# Fitting a nanobody to the helical face of a monooxygenase

How can a binder cover small nonpolar side chains when charged and polar groups lie right beside them? This site on an antibiotic biosynthesis monooxygenase from Spirochaetales poses that problem. Its helices mix alanine, glycine and valine with glutamate, serine and threonine, and burying a polar group costs energy unless something replaces the water it loses.

Target sequence: MIVRVIRVHVKPEYIEQFETATRANHEGSLSEEGVLRFDVLRNPEGRGEYLLYEVYANHAATETHKQTSHYAVWKETVAEMMARPRESESYEVVAPTGRAAWKVSEA

Starting nanobody (VHH), 116 residues: EVQLVESGGGLVQPGRSLTLSCAASGFSVSNAILGWYRQAPGKQRELVAAIVQGVIYYADSVKGRFTISRDNAKNSIYLQMNSLRPEDTALYYCAAYDFRANKEYWGQGTQVTVSS

This is the structural model for those sequences.
Amino acid sequence: MIVRVIRVHVKPEYIEQFETATRANHEGSLSEEGVLRFDVLRNPEGRGEYLLYEVYANHAATETHKQTSHYAVWKETVAEMMARPRESESYEVVAPTGRAAWKVSEA
Amino acid sequence: EVQLVESGGGLVQPGRSLTLSCAASGFSVSNAILGWYRQAPGKQRELVAAIVQGVIYYADSVKGRFTISRDNAKNSIYLQMNSLRPEDTALYYCAAYDFRANKEYWGQGTQVTVSS
Repeated sequence: MIVRVIRVHVKPEYIEQFETATRANHEGSLSEEGVLRFDVLRNPEGRGEYLLYEVYANHAATETHKQTSHYAVWKETVAEMMARPRESESYEVVAPTGRAAWKVSEA
Repeated sequence: EVQLVESGGGLVQPGRSLTLSCAASGFSVSNAILGWYRQAPGKQRELVAAIVQGVIYYADSVKGRFTISRDNAKNSIYLQMNSLRPEDTALYYCAAYDFRANKEYWGQGTQVTVSS
């Protein structure tokens, strides 16, 4: 499993548009078999500050995600909304180790 | 059965206009991420314009010249292309991601050629 943490800084005038576009990418990303989680988190004390918390089954799933239309549309749509470049870090899992512990379920 | 059918392509002179249409069947365009893509010979496919829940995107190369729109009553998507240039020559595709089915659909494309 690969965990990606992306720090996002959004221009104040684009906050609502950013959240709208990013919710759409969230929905599309959860439909991908290799995406276990795709969380969109807002800093309540830092206006326009977000964290994307993404969990993939493996490295190949991260590449498959970048080939989707919902990612391509999101990437281009939000580009002008960024107050500064996004910062991405990748992590490997120490705990928990089970895929079921990471996968979002509605049941 | 889901279909996206593009129309309105053709051969036009530089500086002229075309309107591309995309008729959708089998899903509602109101519940989708909508986009127009283009691919010129020997180049990668690029996103030209998109509608994401009311948020609209245009590629820098077409800003101010192209307008994407949606007609929910006709279940259709349009691309108004003004001030066409030879570099706009490409096969244009309509695409949709349908949130209800969690599926991506593509049309077969319509050719736009801008030439003297």

All structures and outcomes here are computed, and none has been measured in an experiment. Numbering runs sequentially along each chain, without an antibody scheme. Each trial mutates the working design, the highest-ranked nanobody so far, and is compared with it.

## 1. What does aspartate do in place of Y57?

Y57D replaces a CDR2 tyrosine that hydrogen-bonds to the target's E76 and lies against E76 and T77. The variant ranks far lower, with no reliable bound arrangement. Aspartate probably gives up the ring's contact surface while bringing a negative charge near a glutamate.

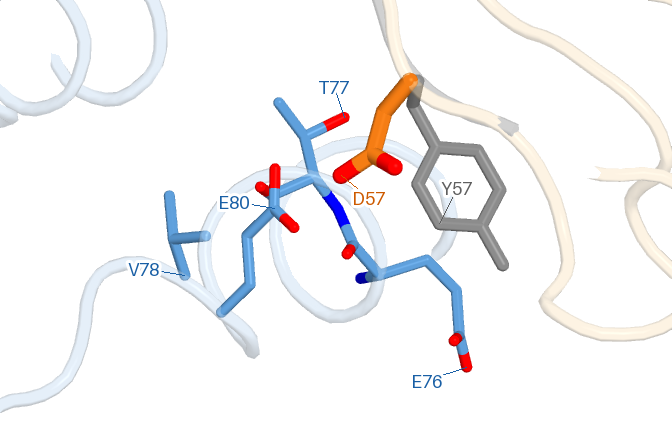
Y57D is laid onto the earlier design's pose, with the old side chain gray, the new one orange and target residues E76, T77, V78 and E80 blue. Only one of the repeated predictions is pictured each time, with dashes for its possible hydrogen bonds; some don't hold up in repeat predictions, and the text doesn't count them.

## 2. How do threonine and leucine fare in CDR2?

V55T/Y57L changes the valine touching the target's Q17 and T20, along with the tyrosine at E76 and T77. This is a far poorer predicted binder, and its placement is uncertain. Leucine cannot make the tyrosine's hydrogen bond, and threonine makes a nonpolar side chain polar. Either change could be responsible.

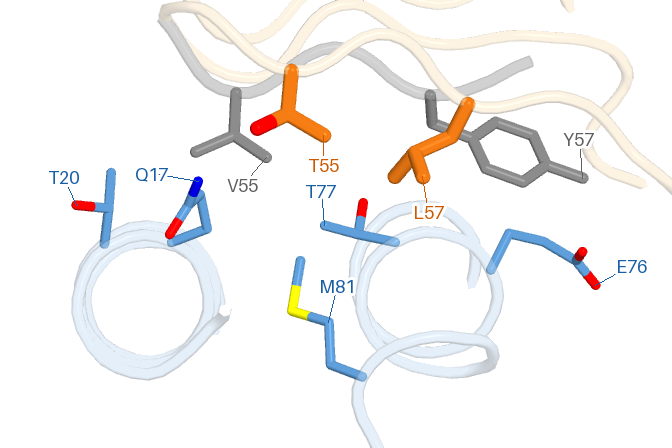
V55T/Y57L is shown with target residues Q17, T20, E76 and T77.

## 3. What happens when E104 becomes asparagine?

E104N alters a CDR3 glutamate that touches and hydrogen-bonds to the target's S69. It ranks far lower and gives no dependable complex, so the starting sequence remains the working design. Shorter and uncharged, asparagine may be unable to reach the serine or accept its hydrogen bond as well.

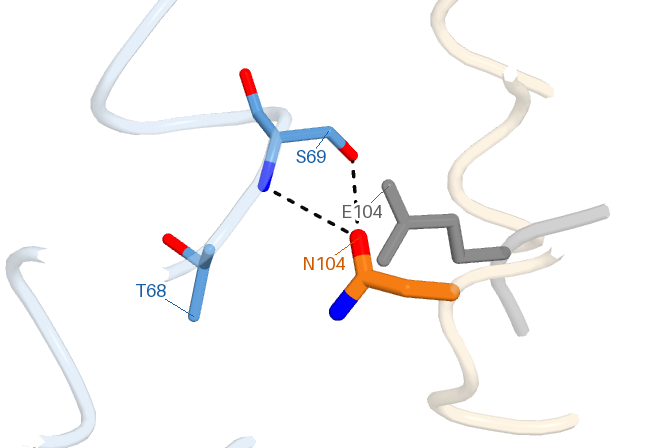
E104N appears beside target residues T68 and S69.

## 4. What comes of arginine at 53 with isoleucine at 99?

Q53R/F99I replaces a CDR2 glutamine that only grazes the target's T20 and a CDR3 phenylalanine resting on A24 and E27. The pair ranks higher and becomes the working design.

R53 touches the target's A24 and forms a salt bridge with E27, while I99 keeps the phenylalanine's partners. Elsewhere in the binder, Y97 gains contact with target H70 and I33 loses A24. The new charge pair is a plausible source of the gain, though neither mutation is tested alone.

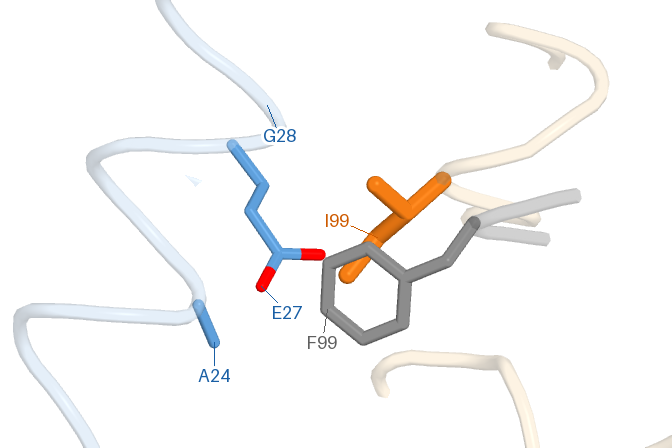
F99I is shown with target residues A24, E27 and G28.

## 5. What does one more carbon do at 55?

V55I enlarges the CDR2 valine that meets the target's Q17 and T20. The result is a poorer predicted binder, and valine stays. I55 also reaches target A21, but the binder's V52 loses that residue and its I99 loses A24. In this setting, the added bulk may shift neighboring side chains out of place.

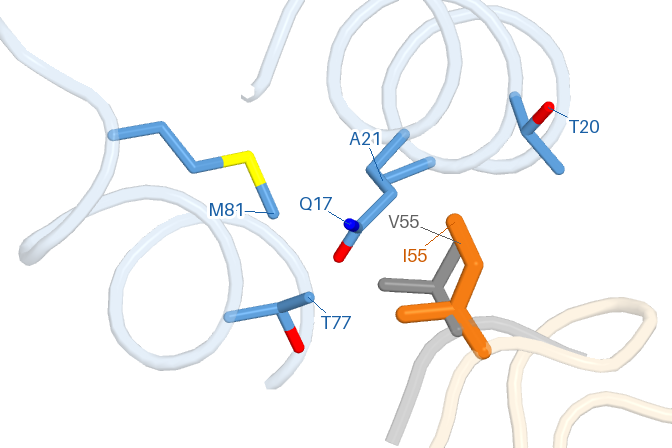
V55I is drawn among target residues Q17, T20, A21 and T77.

## 6. How does arginine compare with asparagine at 102?

N102R changes a CDR3 asparagine that sits against the target's S31 and hydrogen-bonds to both its side chain and its backbone. The variant ranks lower and is set aside. Arginine still touches S31 but makes neither bond, which probably accounts for the drop.

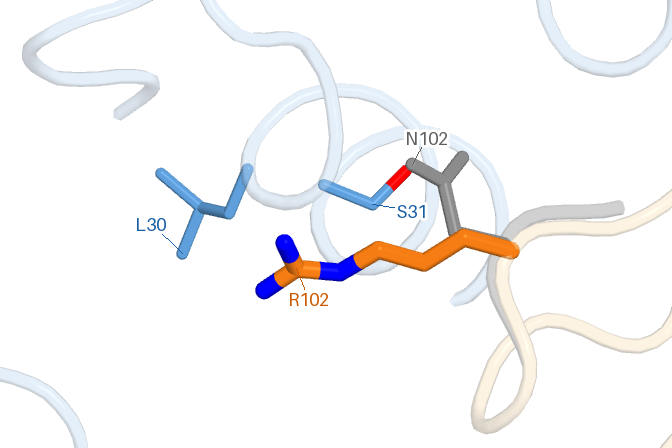
N102R appears next to target residues L30 and S31.

## 7. What does a positive charge do at 57?

Y57K puts lysine where the CDR2 tyrosine meets the target's E76 and T77. It ranks far lower, and no trustworthy pose emerges. Lysine could in principle pair with E76, but an opposite charge on a flexible chain seems no substitute for a rigid ring bearing a hydroxyl.

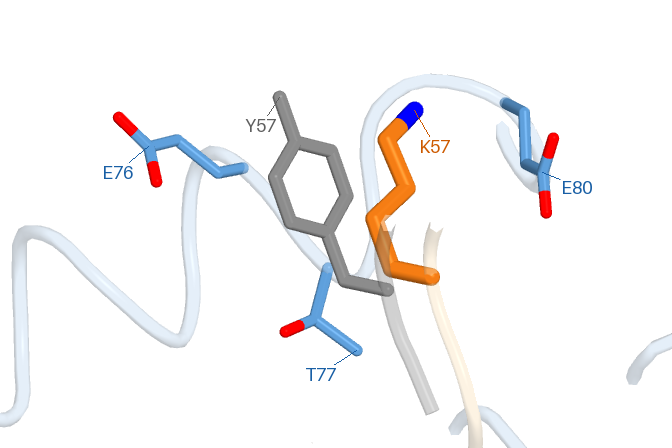
Y57K is shown with target residues E76, T77 and E80.

## 8. How does isoleucine at 55 combine with phenylalanine at 99?

V55I/I99F enlarges the valine at the target's Q17 and T20 and restores phenylalanine where isoleucine touches A24 and E27. This is a better predicted binder, and both mutations are carried forward.

I55 adds target A21, and F99 holds A24 and E27. The binder's V52 trades A21 for V73, its A50 also meets V73, and its E104 gains a hydrogen bond to the backbone of S69. This variant differs from that of trial 5 only at 99, so phenylalanine outranks isoleucine there when I55 is present. Its broad ring may cover the helix more fully.

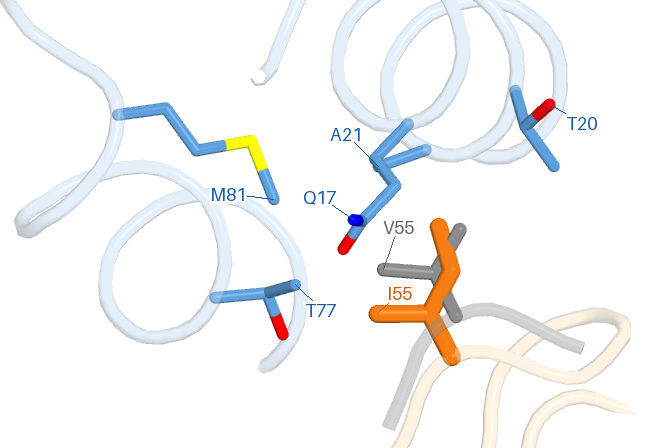
V55I is seen against target residues Q17, T20, A21 and T77.

## 9. What about methionine at both 33 and 99?

I33M/F99M replaces the CDR1 isoleucine touching the target's A24, H70 and V73, and the CDR3 ring on A24 and E27. The variant ranks far lower and cannot be placed with confidence. Methionine is also nonpolar, so shape or rigidity may matter at one or both positions.

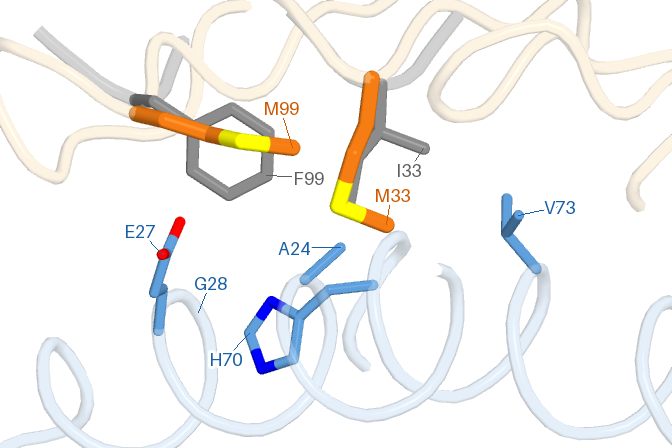
I33M/F99M is shown with target residues A24, E27, H70 and V73.

## 10. How does valine fare at 33 and 57?

I33V/Y57V shortens the isoleucine at the target's A24, H70 and V73 and replaces the tyrosine at E76 and T77. A far poorer predicted binder results, with no dependable pose. Every other variant lacking Y57 also falls sharply, so that loss may be enough, leaving the effect of I33V unknown.

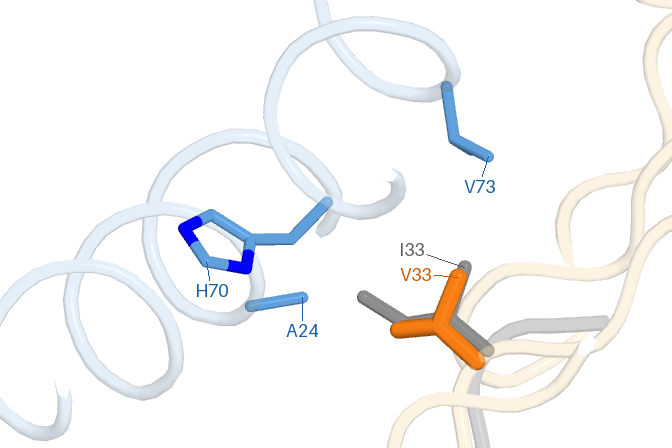
I33V is drawn with target residues A24, H70 and V73.

## 11. What does an amide do at 99?

F99Q puts glutamine in place of the CDR3 ring that lies on the target's A24 and E27. It ranks far lower, and its bound geometry is unresolved. Alanine's methyl group and glutamate's carbon stem probably favor a nonpolar cover over an amide.

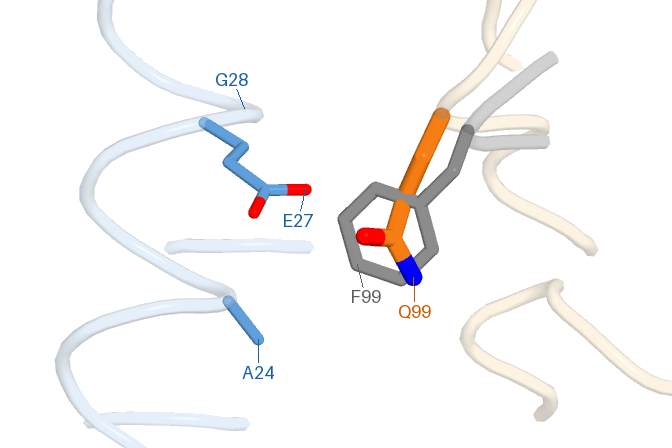
F99Q appears beside target residues A24, E27 and G28.

## 12. What happens when rings replace two charges?

R53F/E104Y changes the arginine paired with the target's E27 and the glutamate that touches T68 and hydrogen-bonds to S69. The pair ranks far lower, without a reliable complex. Phenylalanine cannot form the salt bridge, and tyrosine may fit poorly beside the serine, but the two effects cannot be separated.

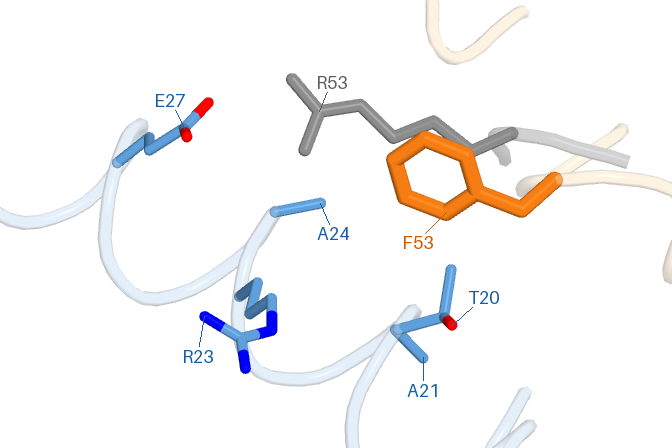
R53F is shown with target residues T20, R23, A24 and E27.

## 13. What difference does the hydroxyl of Y97 make?

Y97F removes the hydroxyl from a CDR3 tyrosine that touches the target's G28 and H70 and hydrogen-bonds to S31. The variant ranks higher and becomes the working design.

F97 lies against target E27, G28 and S31. The binder's framework residue Y37 now meets S69 and A72 and hydrogen-bonds to the S69 backbone. Meanwhile, binder K63 loses its salt bridge with target E80, and binder N102 eases away from S31. Without the hydroxyl, the ring may settle differently and let the framework approach.

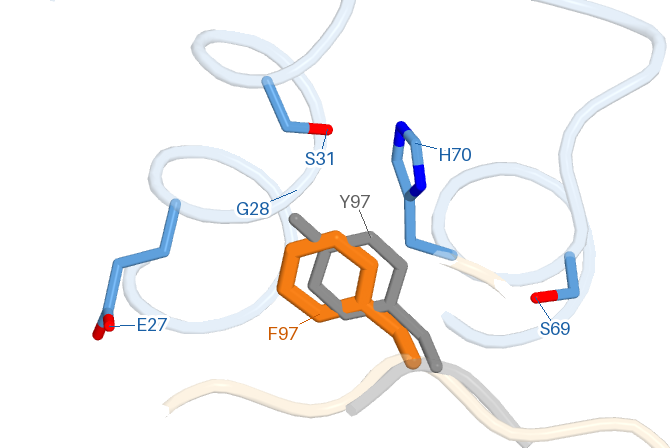
Y97F is drawn among target residues E27, G28, S31, S69 and H70.

## 14. How does leucine compare with isoleucine at 55?

I55L moves the branch point of a CDR2 side chain that now touches the target's Q17, T20, A21 and T77. The ranking is about the same, and isoleucine stays. Leucine keeps all those partners except T77, suggesting that this contact matters little.

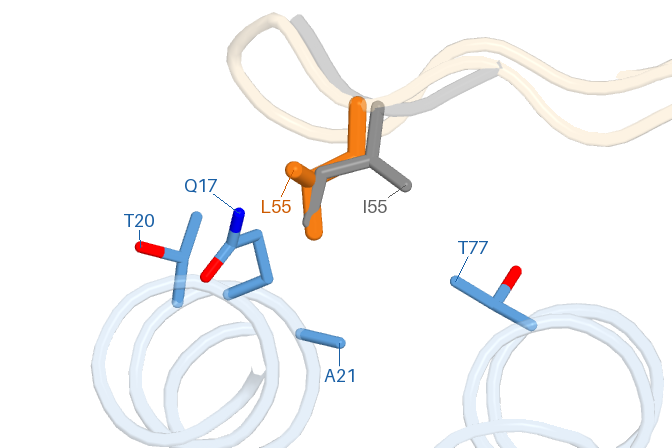
I55L appears with target residues Q17, T20, A21 and T77.

## 15. What does glutamine at 99 do alongside F97?

F99Q again replaces the ring on the target's A24 and E27, this time with F97 nearby. It is a far poorer predicted binder.

Q99 hydrogen-bonds to target E27 and the backbone of A24. Binder R53, K63 and N102 regain contacts with A24, E80 and S31 respectively, while binder Y37 loses A72 and its bond to the S69 backbone. The new hydrogen bonds probably do little more than replace bonds to water, leaving the lost ring uncompensated.

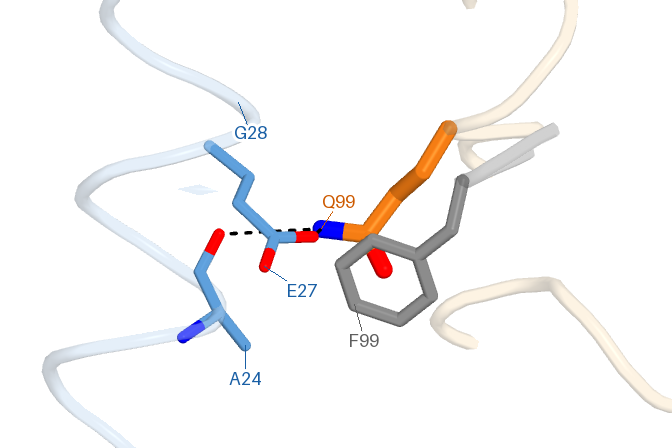
F99Q is seen against target residues A24, E27 and G28.

## 16. What comes of aspartate at 33 with histidine at 99?

I33D/F99H changes two side chains that share the target's A24, with I33 also touching H70 and V73, and F99 touching E27. The variant ranks far lower, and its position on the target is uncertain. Burying aspartate against alanine and valine is likely costly, although histidine's smaller, more polar ring may contribute.

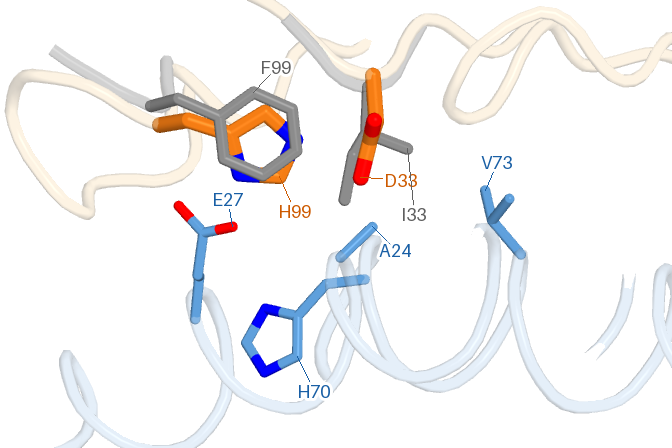
I33D/F99H is laid onto the earlier design's pose beside target residues A24, E27, H70 and V73.

## 17. How does arginine at 102 fare in the current working design?

N102R now replaces an asparagine that only brushes the target's E27 and S31. It ranks higher and is carried forward.

R102 hydrogen-bonds to the backbone of target L30. In trial 6, the same mutation sacrifices hydrogen bonds to S31. Here asparagine has little to lose and the longer arginine finds a partner, which likely explains the reversal.

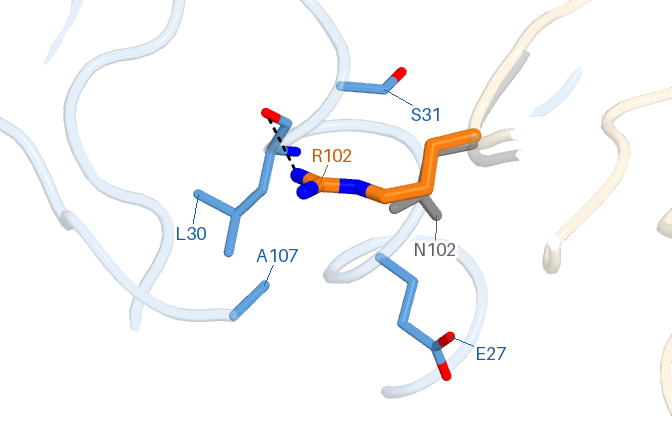
N102R is shown with target residues E27, L30, S31 and A107.

## 18. What about lysine at 99 with tyrosine at 102?

F99K/R102Y replaces the ring on the target's A24 and E27 and the arginine bonded to the L30 backbone. The pair ranks far lower and is not kept.

K99 forms a salt bridge with target E27 but leaves A24, and Y102 touches S31 without bonding to L30. Binder I33 and E104 both lose their interactions with target H70. The added charge pair apparently cannot offset these losses, though either mutation may be to blame.

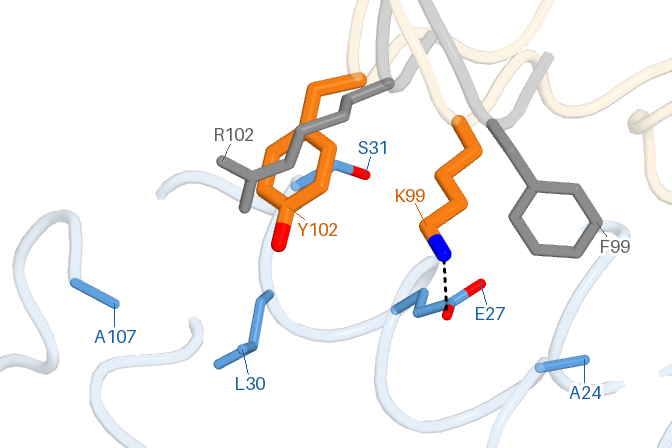
F99K/R102Y is drawn with target residues A24, E27, L30 and S31.

## Which design ranks highest?

The working design from trial 17 carries Q53R/V55I/Y97F/N102R relative to the start. It is a far better predicted binder than the starting nanobody, and its interface is modelled with confidence.

Final sequence: EVQLVESGGGLVQPGRSLTLSCAASGFSVSNAILGWYRQAPGKQRELVAAIVRGIIYYADSVKGRFTISRDNAKNSIYLQMNSLRPEDTALYYCAAFDFRARKEYWGQGTQVTVSS

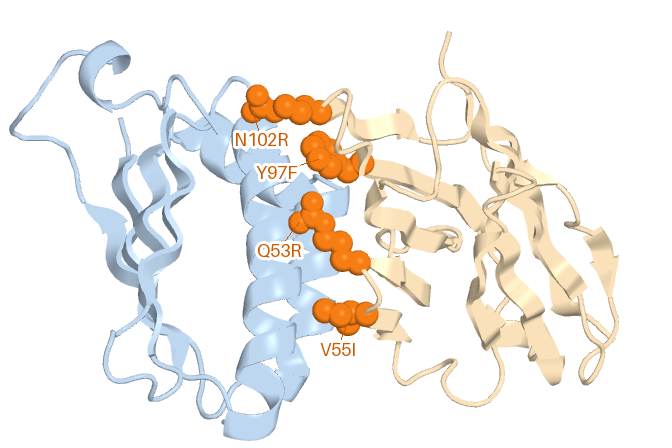
The whole final complex shows the target in pale blue and the binder in pale orange, with side chains that differ from the start as orange spheres.

## What does this target want from a binder?

The predictions favor nonpolar cover across the target's A24, G28 and V73. The binder supplies it with rings at F97 and F99 and with aliphatic side chains at I33, L47, A50 and V52. Phenylalanine is directly supported at both 97 and 99, whereas I33 is only ever changed together with another residue. At 55, isoleucine and leucine serve about equally.

Around that center, they favor polar groups with suitable reach: binder Y57 at target E76 and T77, E104 at S69 and H70, and probably R53 at E27. Framework residues Y37 and W106 add contact with target S69. Arginine at 102 is favored where it reaches the target's L30 backbone without displacing existing hydrogen bonds.

The predictions argue against replacing Y57, shortening E104 to asparagine, or putting polar or charged side chains at 99. Even beside the target's glutamates, variants that trade the ring at 57 or 99 for lysine rank far lower.